# Antibody Fv variants against an HK97 gp10 family phage protein

The target is an HK97 gp10 family phage protein from Propionibacteriales, or possibly one domain of it. Its site combines a helical surface with loops, including the acidic tail that ends the sequence.

Target sequence: MGAMSDPSAERRDAARRRADLAASARRGEAQAAQVLIDDFLVAVRERGIPPERLVATQLDGRQVRTDKTGWYVNRKRSIAIGESGEWYVLTVPSSPFGRFTGVKLEASPPELVVGRGGRDGESGDLADFLARVLDPDTP

Starting antibody Fv: VH: QVQLVQSGAEVKKPGASVKVSCKASGYRSHFQRTHWVRQAPGQGLEWMGRILPKSDIMKYAPRLQDRVTMTRDTSTSTVYMELSSLRSEDTAVYYCARPGQDTNNRYWGQGTTVTVSS VL: DVVMTQSPLSLPVTLGQPASISCKSSQSDEDNGGSQDLHWFQQRPGQSPRRLIYKGSYRDSGVPDRFSGSGSGTDFTLKISRVEAEDVGVYYCMQSDEDPYTFGQGTRLEIK

The predicted pose of the binder on its target:
């Protein structure tokens, strides 16, 4: 019984607040990740590391050309940074036409942790992955 | 130009600790890792570990991990390496090193001699 | 730990002649990044080490083009096409494929 209030309305309000909090957290993470990406763009250009034409992997394992150029973030090459700081996920849906026409990439919100919940075991902080793109991990 | 300047030489007794600093002169970014490498007299190079930017992730050589701690102070662009429970075998020159984009400058600090003797 | 074995350990060379230093890894490069995880360092007498070659074959900026690196899998080579007096020192290979990072024993290059 929801004597002072409608129980269904209370459940809907609580669900909405949880959804709003989750969306805000995702936006905050993306904003923090973008700061790292913007700093990366400055550094990668200072070091003269050229971008390359990005290749995506379809869910069936086939590689396809994309319309974008940038820098791969991880060794598996599942994430890349575009020339203007875009976050590209390079695992794309399979398409019977992709091998002929290539794939157009759309930017996604960036994340502070690379490989979270992914299929490979490679996971870590974005800052660490970007540092590896800028320099080999050696003295 | 960027240079790595290390703290001065230290003489320690067995069982003590030593903390070596490594300061980057000049302005630089979030993405500079710092490695520590030591060299005992007449010996080769031994990688001790690295500290990564921004993430507080340190990776230490397993045979040192119980005795080594690496920390940073980003406001002063300084990285520290502390080695505890010193033994005579820890007598060495300790280097900090960062990967660099320009080899006109040293990518290694000048070295810090730590002598452990009774 | 990955063991890096250098040969020779002592390398006397006549000025102007080539020099070649071998480095063998105890682990195969199954990840296609083996040559990308092998690096070369030089330590001149009384100086800090410096990196010469990274990722198997890329020269650091300011390193003379007489230095070159090659190899893949478990076998890597540093070559100096014409040895000069300033090349005297100890040369180390290093792998960064697995923690802990490990150096070879060093190769002492001397002028005959």
């Amino acid at each position: 019984m929801g004597a002072m209030s409608d129980p269904s309305a209370e459940r809907r309000d609580a669900a909405r607040r949880r959804a709003d909090l989750a969306a805000s957290a995702r936006r905050g993470e993306a904003q923090a990740a973008q700061v790292l990406i913007d700093d990366f763009l400055v550094a990668v250009r200072e070091r003269g590391i050229p971008p390359e034409r990005l290749v995506a992997t379809q869910l069936d394992g086939r590689q396809v050309r994309t319309d974008k150029t940038g820098w791969y973030v991880n060794r598996k090459r599942s994430i890349a940074i575009g020339e203007s700081g875009e976050w590209y996920v390079l695992t794309v849906p399979s398409s019977p036409f992709g091998r002929f026409t290539g794939v157009k990439l759309e930017a996604s919100p960036p994340e502070l942790v690379v490989g979270r919940g992914g299929r490979d075991g490679e996971s870590g902080d974005l800052a660490d992955f970007l540092a590896r793109v800028l320099d080999p991990d050696t003295p | 130009q960027v240079q790595l300047v290390q703290s001065g030489a230290e003489v320690k007794k067995p069982g003590a600790s030593v903390k070596v600093s490594c300061k980057a002169s000049g302005y630089r970014s979030h993405f500079q890792r710092t490695h520590w490498v030591r060299q005992a007299p007449g010996q080769g190079l031994e990688w001790m570990g690295r500290i990564l930017p921004k993430s507080d992730i340190m990776k230490y050589a397993p045979r040192l991990q119980d005795r080594v701690t690496m920390t940073r102070d980003t406001s002063t662009s300084t990285v520290y390496m502390e080695l505890s429970s010193l033994r005579s075998e820890d007598t060495a020159v300790y280097y900090c090193a960062r990967p660099g984009q320009d080899t006109n400058n040293r990518y290694w600090g000048q070295g810090t001699t730590v002598t452990v003797s009774s | 730990d990955v063991v890096m074995t250098q040969s020779p350990l002592s390398l006397p060379v006549t000025l102007g002649q080539p020099a070649s230093i071998s480095c063998k890894s105890s682990q195969s490069d199954e990840d296609n990044g083996g040559s990308q995880d092998l690096h070369w360092f030089q330590q001149r007498p009384g100086q800090s080490p410096r990196r010469l070659i990274y990722k198997g074959s890329y020269r650091d900026s300011g390193v003379p083009d007489r230095f070159s690196g090659s190899g893949s899998g478990t076998d890597f080579t540093l070559k100096i096409s014409r040895v000069e007096a300033e090349d005297v020192g100890v040369y180390y290979c290093m792998q960064s494929d697995e923690d802990p990072y490990t150096f070879g024993q060093g190769t002492r290059l001397e002028i005959k």

Numbering is sequential along each chain shown. All structures and binding changes described here are computed, not measured in the laboratory.

## Heavy-chain S55V + P99L

Heavy-chain S55 grazes target D125, while heavy-chain P99 rests against target D135. The S55V + P99L variant is predicted to associate less readily than the starting design and is set aside. It has no reliable pose, though losing proline's rigidity or adding hydrophobic bulk beside aspartates could be responsible.

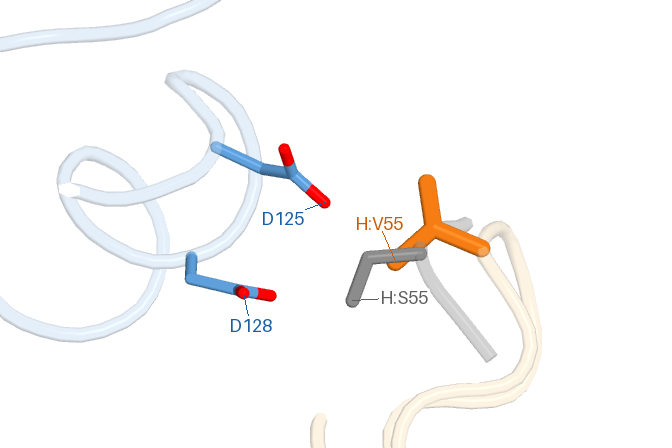
Heavy-chain S55V near target D125 and D128, with the old side chain gray, the new one orange and the target's residues blue. Each close-up shows one of several predicted models, with close polar atoms joined by dashes; the text goes by what most predictions agree on, which may be fewer bonds.

## Heavy-chain R33E + Q101N

Heavy-chain R33 forms a salt bridge with target D137 and hydrogen-bonds to the backbone of A131 and D135, but lies against the target's like-charged R132. Heavy-chain Q101 brushes target R47. With R33E + Q101N, predictions suggest the Fv may well bind less avidly than the start. Its placement is uncertain; glutamate plausibly repels the nearby aspartates, although neither mutation is tested alone.

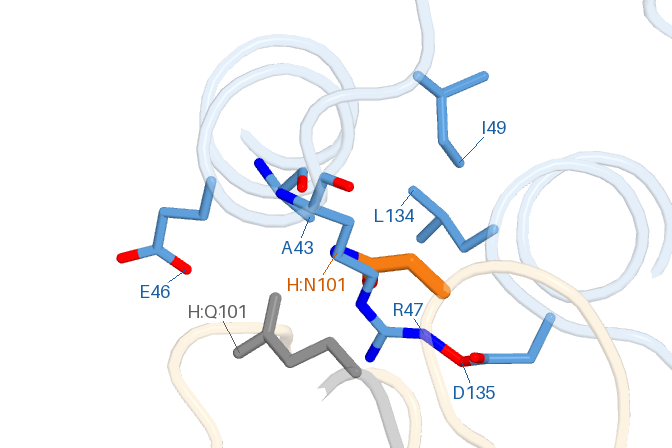
Heavy-chain Q101N among target residues including E46, R47, L134 and D135.

## Heavy-chain R33E + light-chain M94S

This step pairs the same charge reversal with a mutation of light-chain M94, which contacts target T138 and P139. The variant is a weaker predicted hit than the start, with no dependable pose. The shared glutamate is again suspect, but the short serine may also leave the tail unsupported.

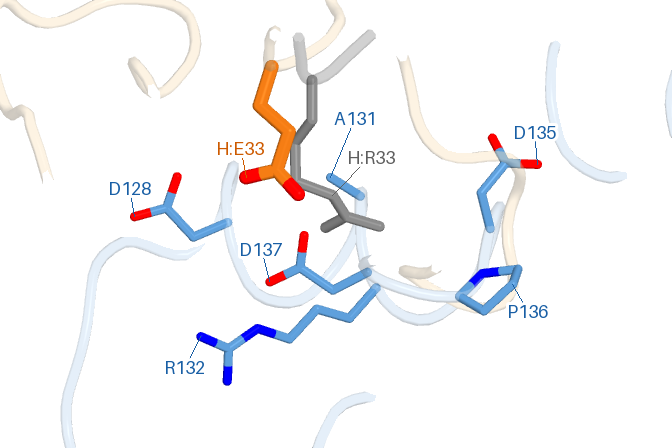
Heavy-chain R33E beside target D128, R132, D135 and D137.

## Heavy-chain L52Y

Heavy-chain L52, in CDR-H2, lies against target D128. Predicted binding after L52Y is on par with that of the start, so leucine stays. The tyrosine touches and hydrogen-bonds to target D137, and light-chain Y101 gains contact with target P139. These contacts do not explain the absence of a gain.

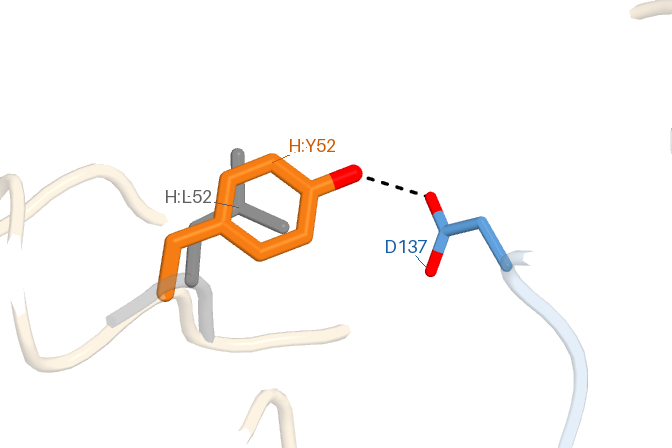
Heavy-chain L52Y beside target D137.

## Heavy-chain H35I

Heavy-chain H35, in CDR-H1, contacts target D137, T138 and P139, hydrogen-bonding to D137 and the T138 backbone. Swapping in H35I is expected to leave the Fv a weaker binder than the start. No trustworthy pose emerges, but isoleucine's side chain cannot form either hydrogen bond, which likely matters here.

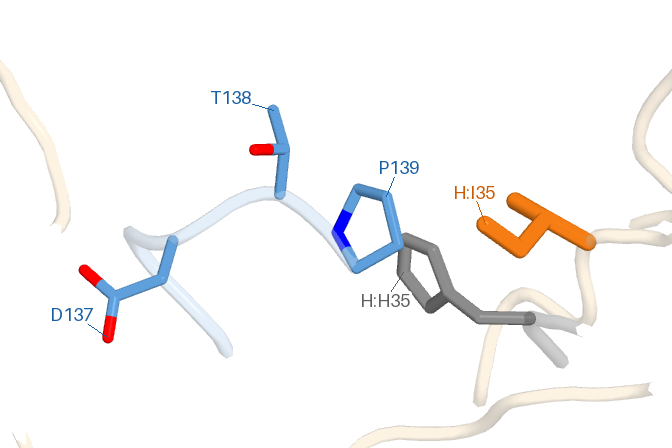
Heavy-chain H35I with target D137, T138 and P139.

## Heavy-chain R33H + light-chain S96D

Here histidine replaces the CDR-H1 arginine paired with target D137, and aspartate replaces light-chain S96, which scarcely reaches target D137 and T138. Given both mutations, the model expects diminished binding, and the start remains the best design so far. The new contacts are unresolved; removing a positive charge and adding a negative one probably suits the acidic tail poorly.

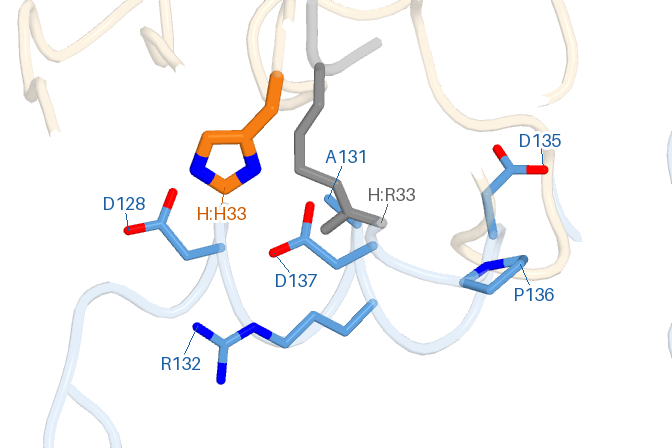
Heavy-chain R33H near target A131, R132, D135 and D137.

## Heavy-chain R33Y + T103P

Heavy-chain R33, with its salt bridge and backbone hydrogen bonds, now becomes tyrosine. Heavy-chain T103, a CDR-H3 residue with no persistent target contact, becomes proline. This variant is predicted to associate far more readily than the start, and both mutations are carried forward.

The tyrosine hydrogen-bonds to the side chain and backbone of target D128 and lies against A131 and D137, while the proline meets target R47. Heavy-chain R50 gains a salt bridge with target D128, and heavy-chain L52 reaches target A127. Less repulsion from target R132, new hydrogen bonds and a stiffer loop could all contribute; the two mutations cannot be credited separately.

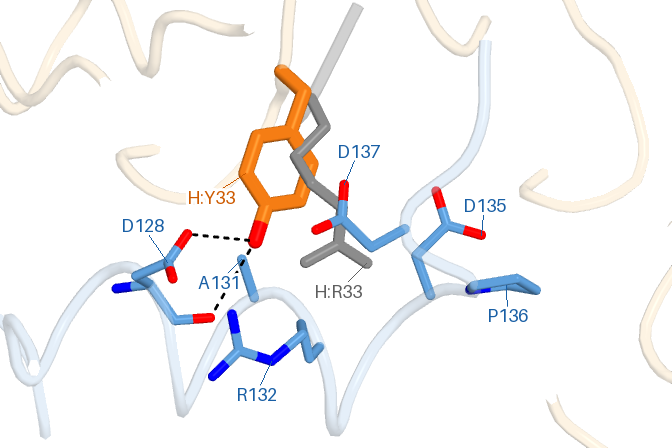
Heavy-chain R33Y with target D128, A131, R132 and D137.

## Heavy-chain Y33K + light-chain H39T

This step replaces heavy-chain Y33, the partner of target D128, and light-chain H39, which touches target T138. With Y33K + H39T, the modelled Fv may well bind far less avidly than the best design so far. No pose is reliable. Lysine would remove the ring and restore positive charge near target R132, while threonine may loosen packing around the tail.

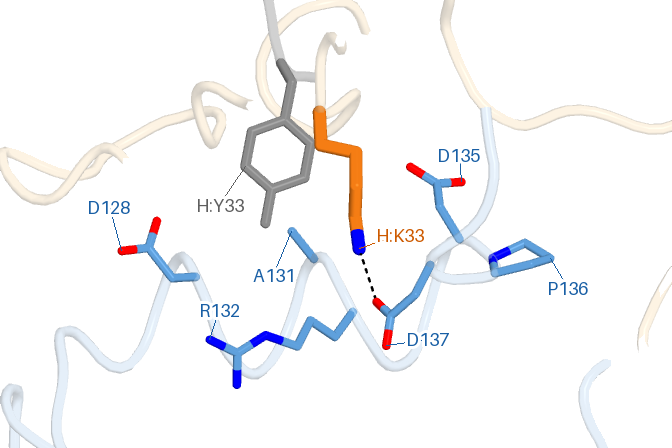
Heavy-chain Y33K near target D128, A131, R132 and D137.

## Heavy-chain H35Y

Tyrosine next replaces heavy-chain H35, which hydrogen-bonds to target D137 and the T138 backbone. The H35Y variant is a much stronger predicted hit than the best design so far, and the mutation is kept.

Tyrosine preserves both bonds and the packing along target D137 to P139. Heavy-chain L52 gains contact with target D128, whereas heavy-chain Y33 loses contact with target D137 and light-chain R51 loses its hydrogen bond to target T138. These exchanges do not explain so large a gain; the larger ring may fill the space better.

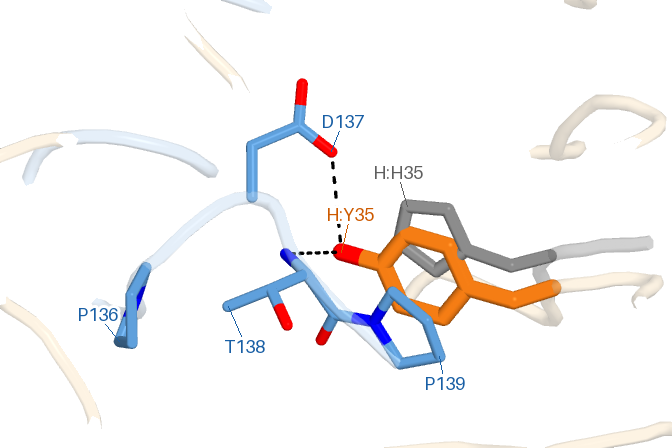
Heavy-chain H35Y alongside target P136, D137, T138 and P139.

## Light-chain Y101L

Light-chain Y101, in CDR-L3, rests on target D137 and hydrogen-bonds to it. Computed binding after Y101L is far worse than that of the best design so far. Leucine makes no lasting contact and the pose shifts, with heavy-chain Y35 losing its hold on target D137 and its bond to the T138 backbone. The two tyrosines therefore appear to position the tail together.

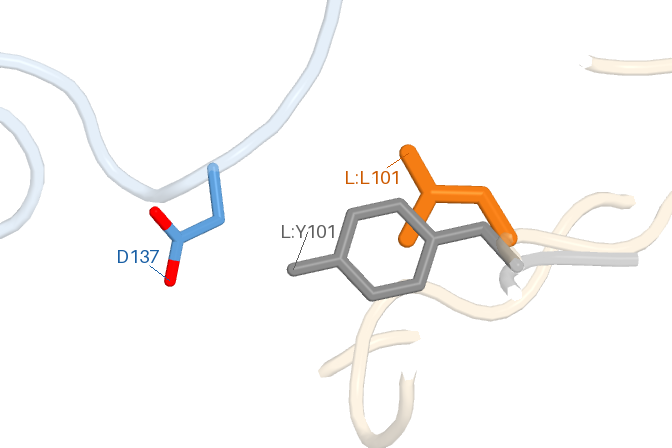
Light-chain Y101L beside target D137.

## Heavy-chain R106M

In the best design so far, heavy-chain R106 of CDR-H3 forms a salt bridge with target D135, hydrogen-bonds to the backbone of P136 and T138, and touches P139. Swapping in R106M is predicted to leave a far weaker binder. The pose is uncertain, but methionine offers a long side chain without charge or hydrogen-bond donors, suggesting that arginine's polar end is what counts.

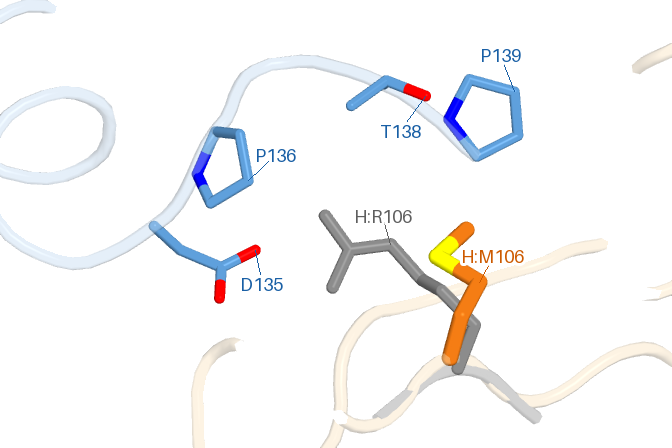
Heavy-chain R106M with target D135, P136, T138 and P139.

## Heavy-chain R50K + light-chain Y101R

Heavy-chain R50, though close to target R132, forms salt bridges with D128 and D137; light-chain Y101 also engages target D137. Given R50K + Y101R, the model expects sharply diminished binding relative to the best design so far, and offers no convincing pose. Both replacements are cationic, so charge alone seems insufficient without suitable geometry.

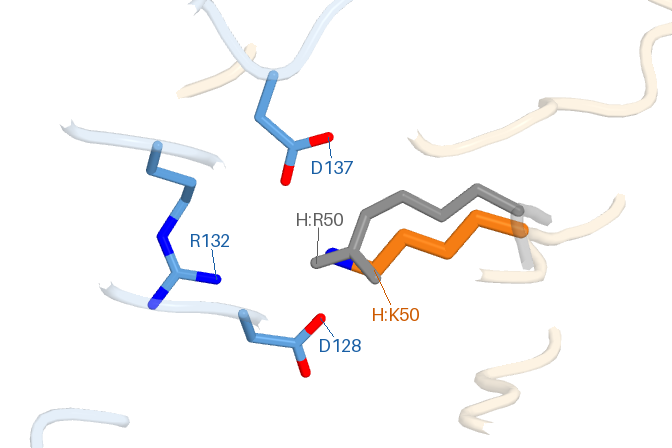
Heavy-chain R50K near target D128, R132 and D137.

## Heavy-chain Y35W + R106E

Heavy-chain Y35 and R106 engage target D137 and D135 respectively, and both bond to the tail's backbone. The Y35W + R106E variant is predicted to associate far less readily than the best design so far. Its contacts cannot be assigned with confidence. Tryptophan may be too bulky, and glutamate may repel target D135.

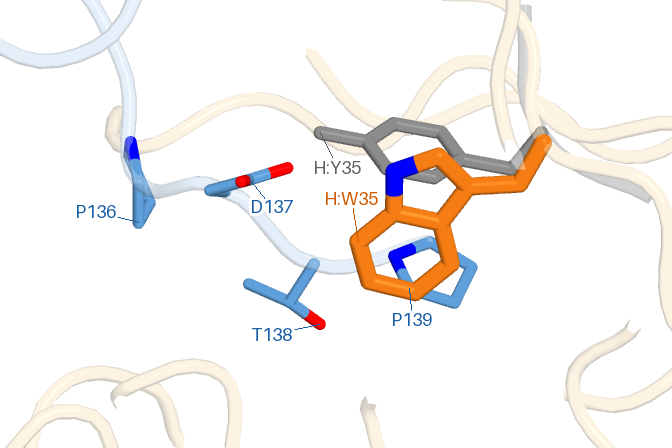
Heavy-chain Y35W with target P136, D137, T138 and P139.

## Heavy-chain H30F + R106G

Heavy-chain H30 touches target L36 and hydrogen-bonds to D39, while heavy-chain R106 holds the tail. With H30F + R106G, the modelled Fv may well bind far less avidly than the best design so far.

Neither new residue maintains target contact. Heavy-chain Y33 loses its bond to the target D128 backbone, and heavy-chain Y35 releases target D137. Heavy-chain Q32 gains a hydrogen bond to target D135 and heavy-chain K54 a salt bridge with target D39, apparently without compensating. Judging from R106M, losing the arginine could suffice to explain the decline.

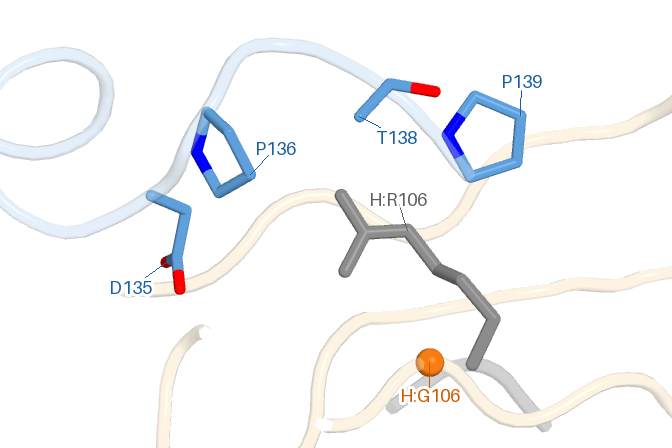
Heavy-chain R106G beside target D135, P136, T138 and P139.

## Heavy-chain R33Y + H35Y + T103P

The best design overall carries these three mutations. Its predicted binding is far better than the start's, and its interface is modelled with moderate confidence.

Final sequence: VH: QVQLVQSGAEVKKPGASVKVSCKASGYRSHFQYTYWVRQAPGQGLEWMGRILPKSDIMKYAPRLQDRVTMTRDTSTSTVYMELSSLRSEDTAVYYCARPGQDPNNRYWGQGTTVTVSS VL: DVVMTQSPLSLPVTLGQPASISCKSSQSDEDNGGSQDLHWFQQRPGQSPRRLIYKGSYRDSGVPDRFSGSGSGTDFTLKISRVEAEDVGVYYCMQSDEDPYTFGQGTRLEIK

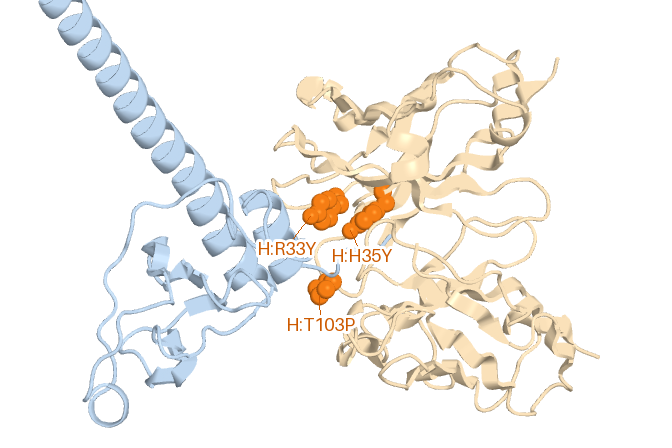
The whole final complex, with the target pale blue, the Fv pale orange and the side chains of heavy-chain R33Y + H35Y + T103P as orange spheres.

## What the predictions favor

The predictions favor a binder that surrounds the target's tail with well-placed hydrogen-bond donors. Single mutations support tyrosines at heavy-chain 35 and light-chain 101, both facing target D137, and arginine at heavy-chain 106 for target D135 and the tail's backbone. Tyrosine at heavy-chain 33 and proline at heavy-chain 103 are favored as a pair, while heavy-chain 52 tolerates leucine or tyrosine in the starting design.

The modelled contacts also suggest keeping heavy-chain R50 between target D128 and D137, heavy-chain F31 against the helices, and the hydrophobic pocket for target P139 that includes heavy-chain V37 and W108 and light-chain F41 and M94. None of these is tested in isolation.

The predictions disfavor replacing the tail's hydrogen-bonding partners with nonpolar side chains. Less certainly, since the evidence comes from paired mutations, they also disfavor acidic residues near the tail, charged residues at heavy-chain 33 and tryptophan at heavy-chain 35.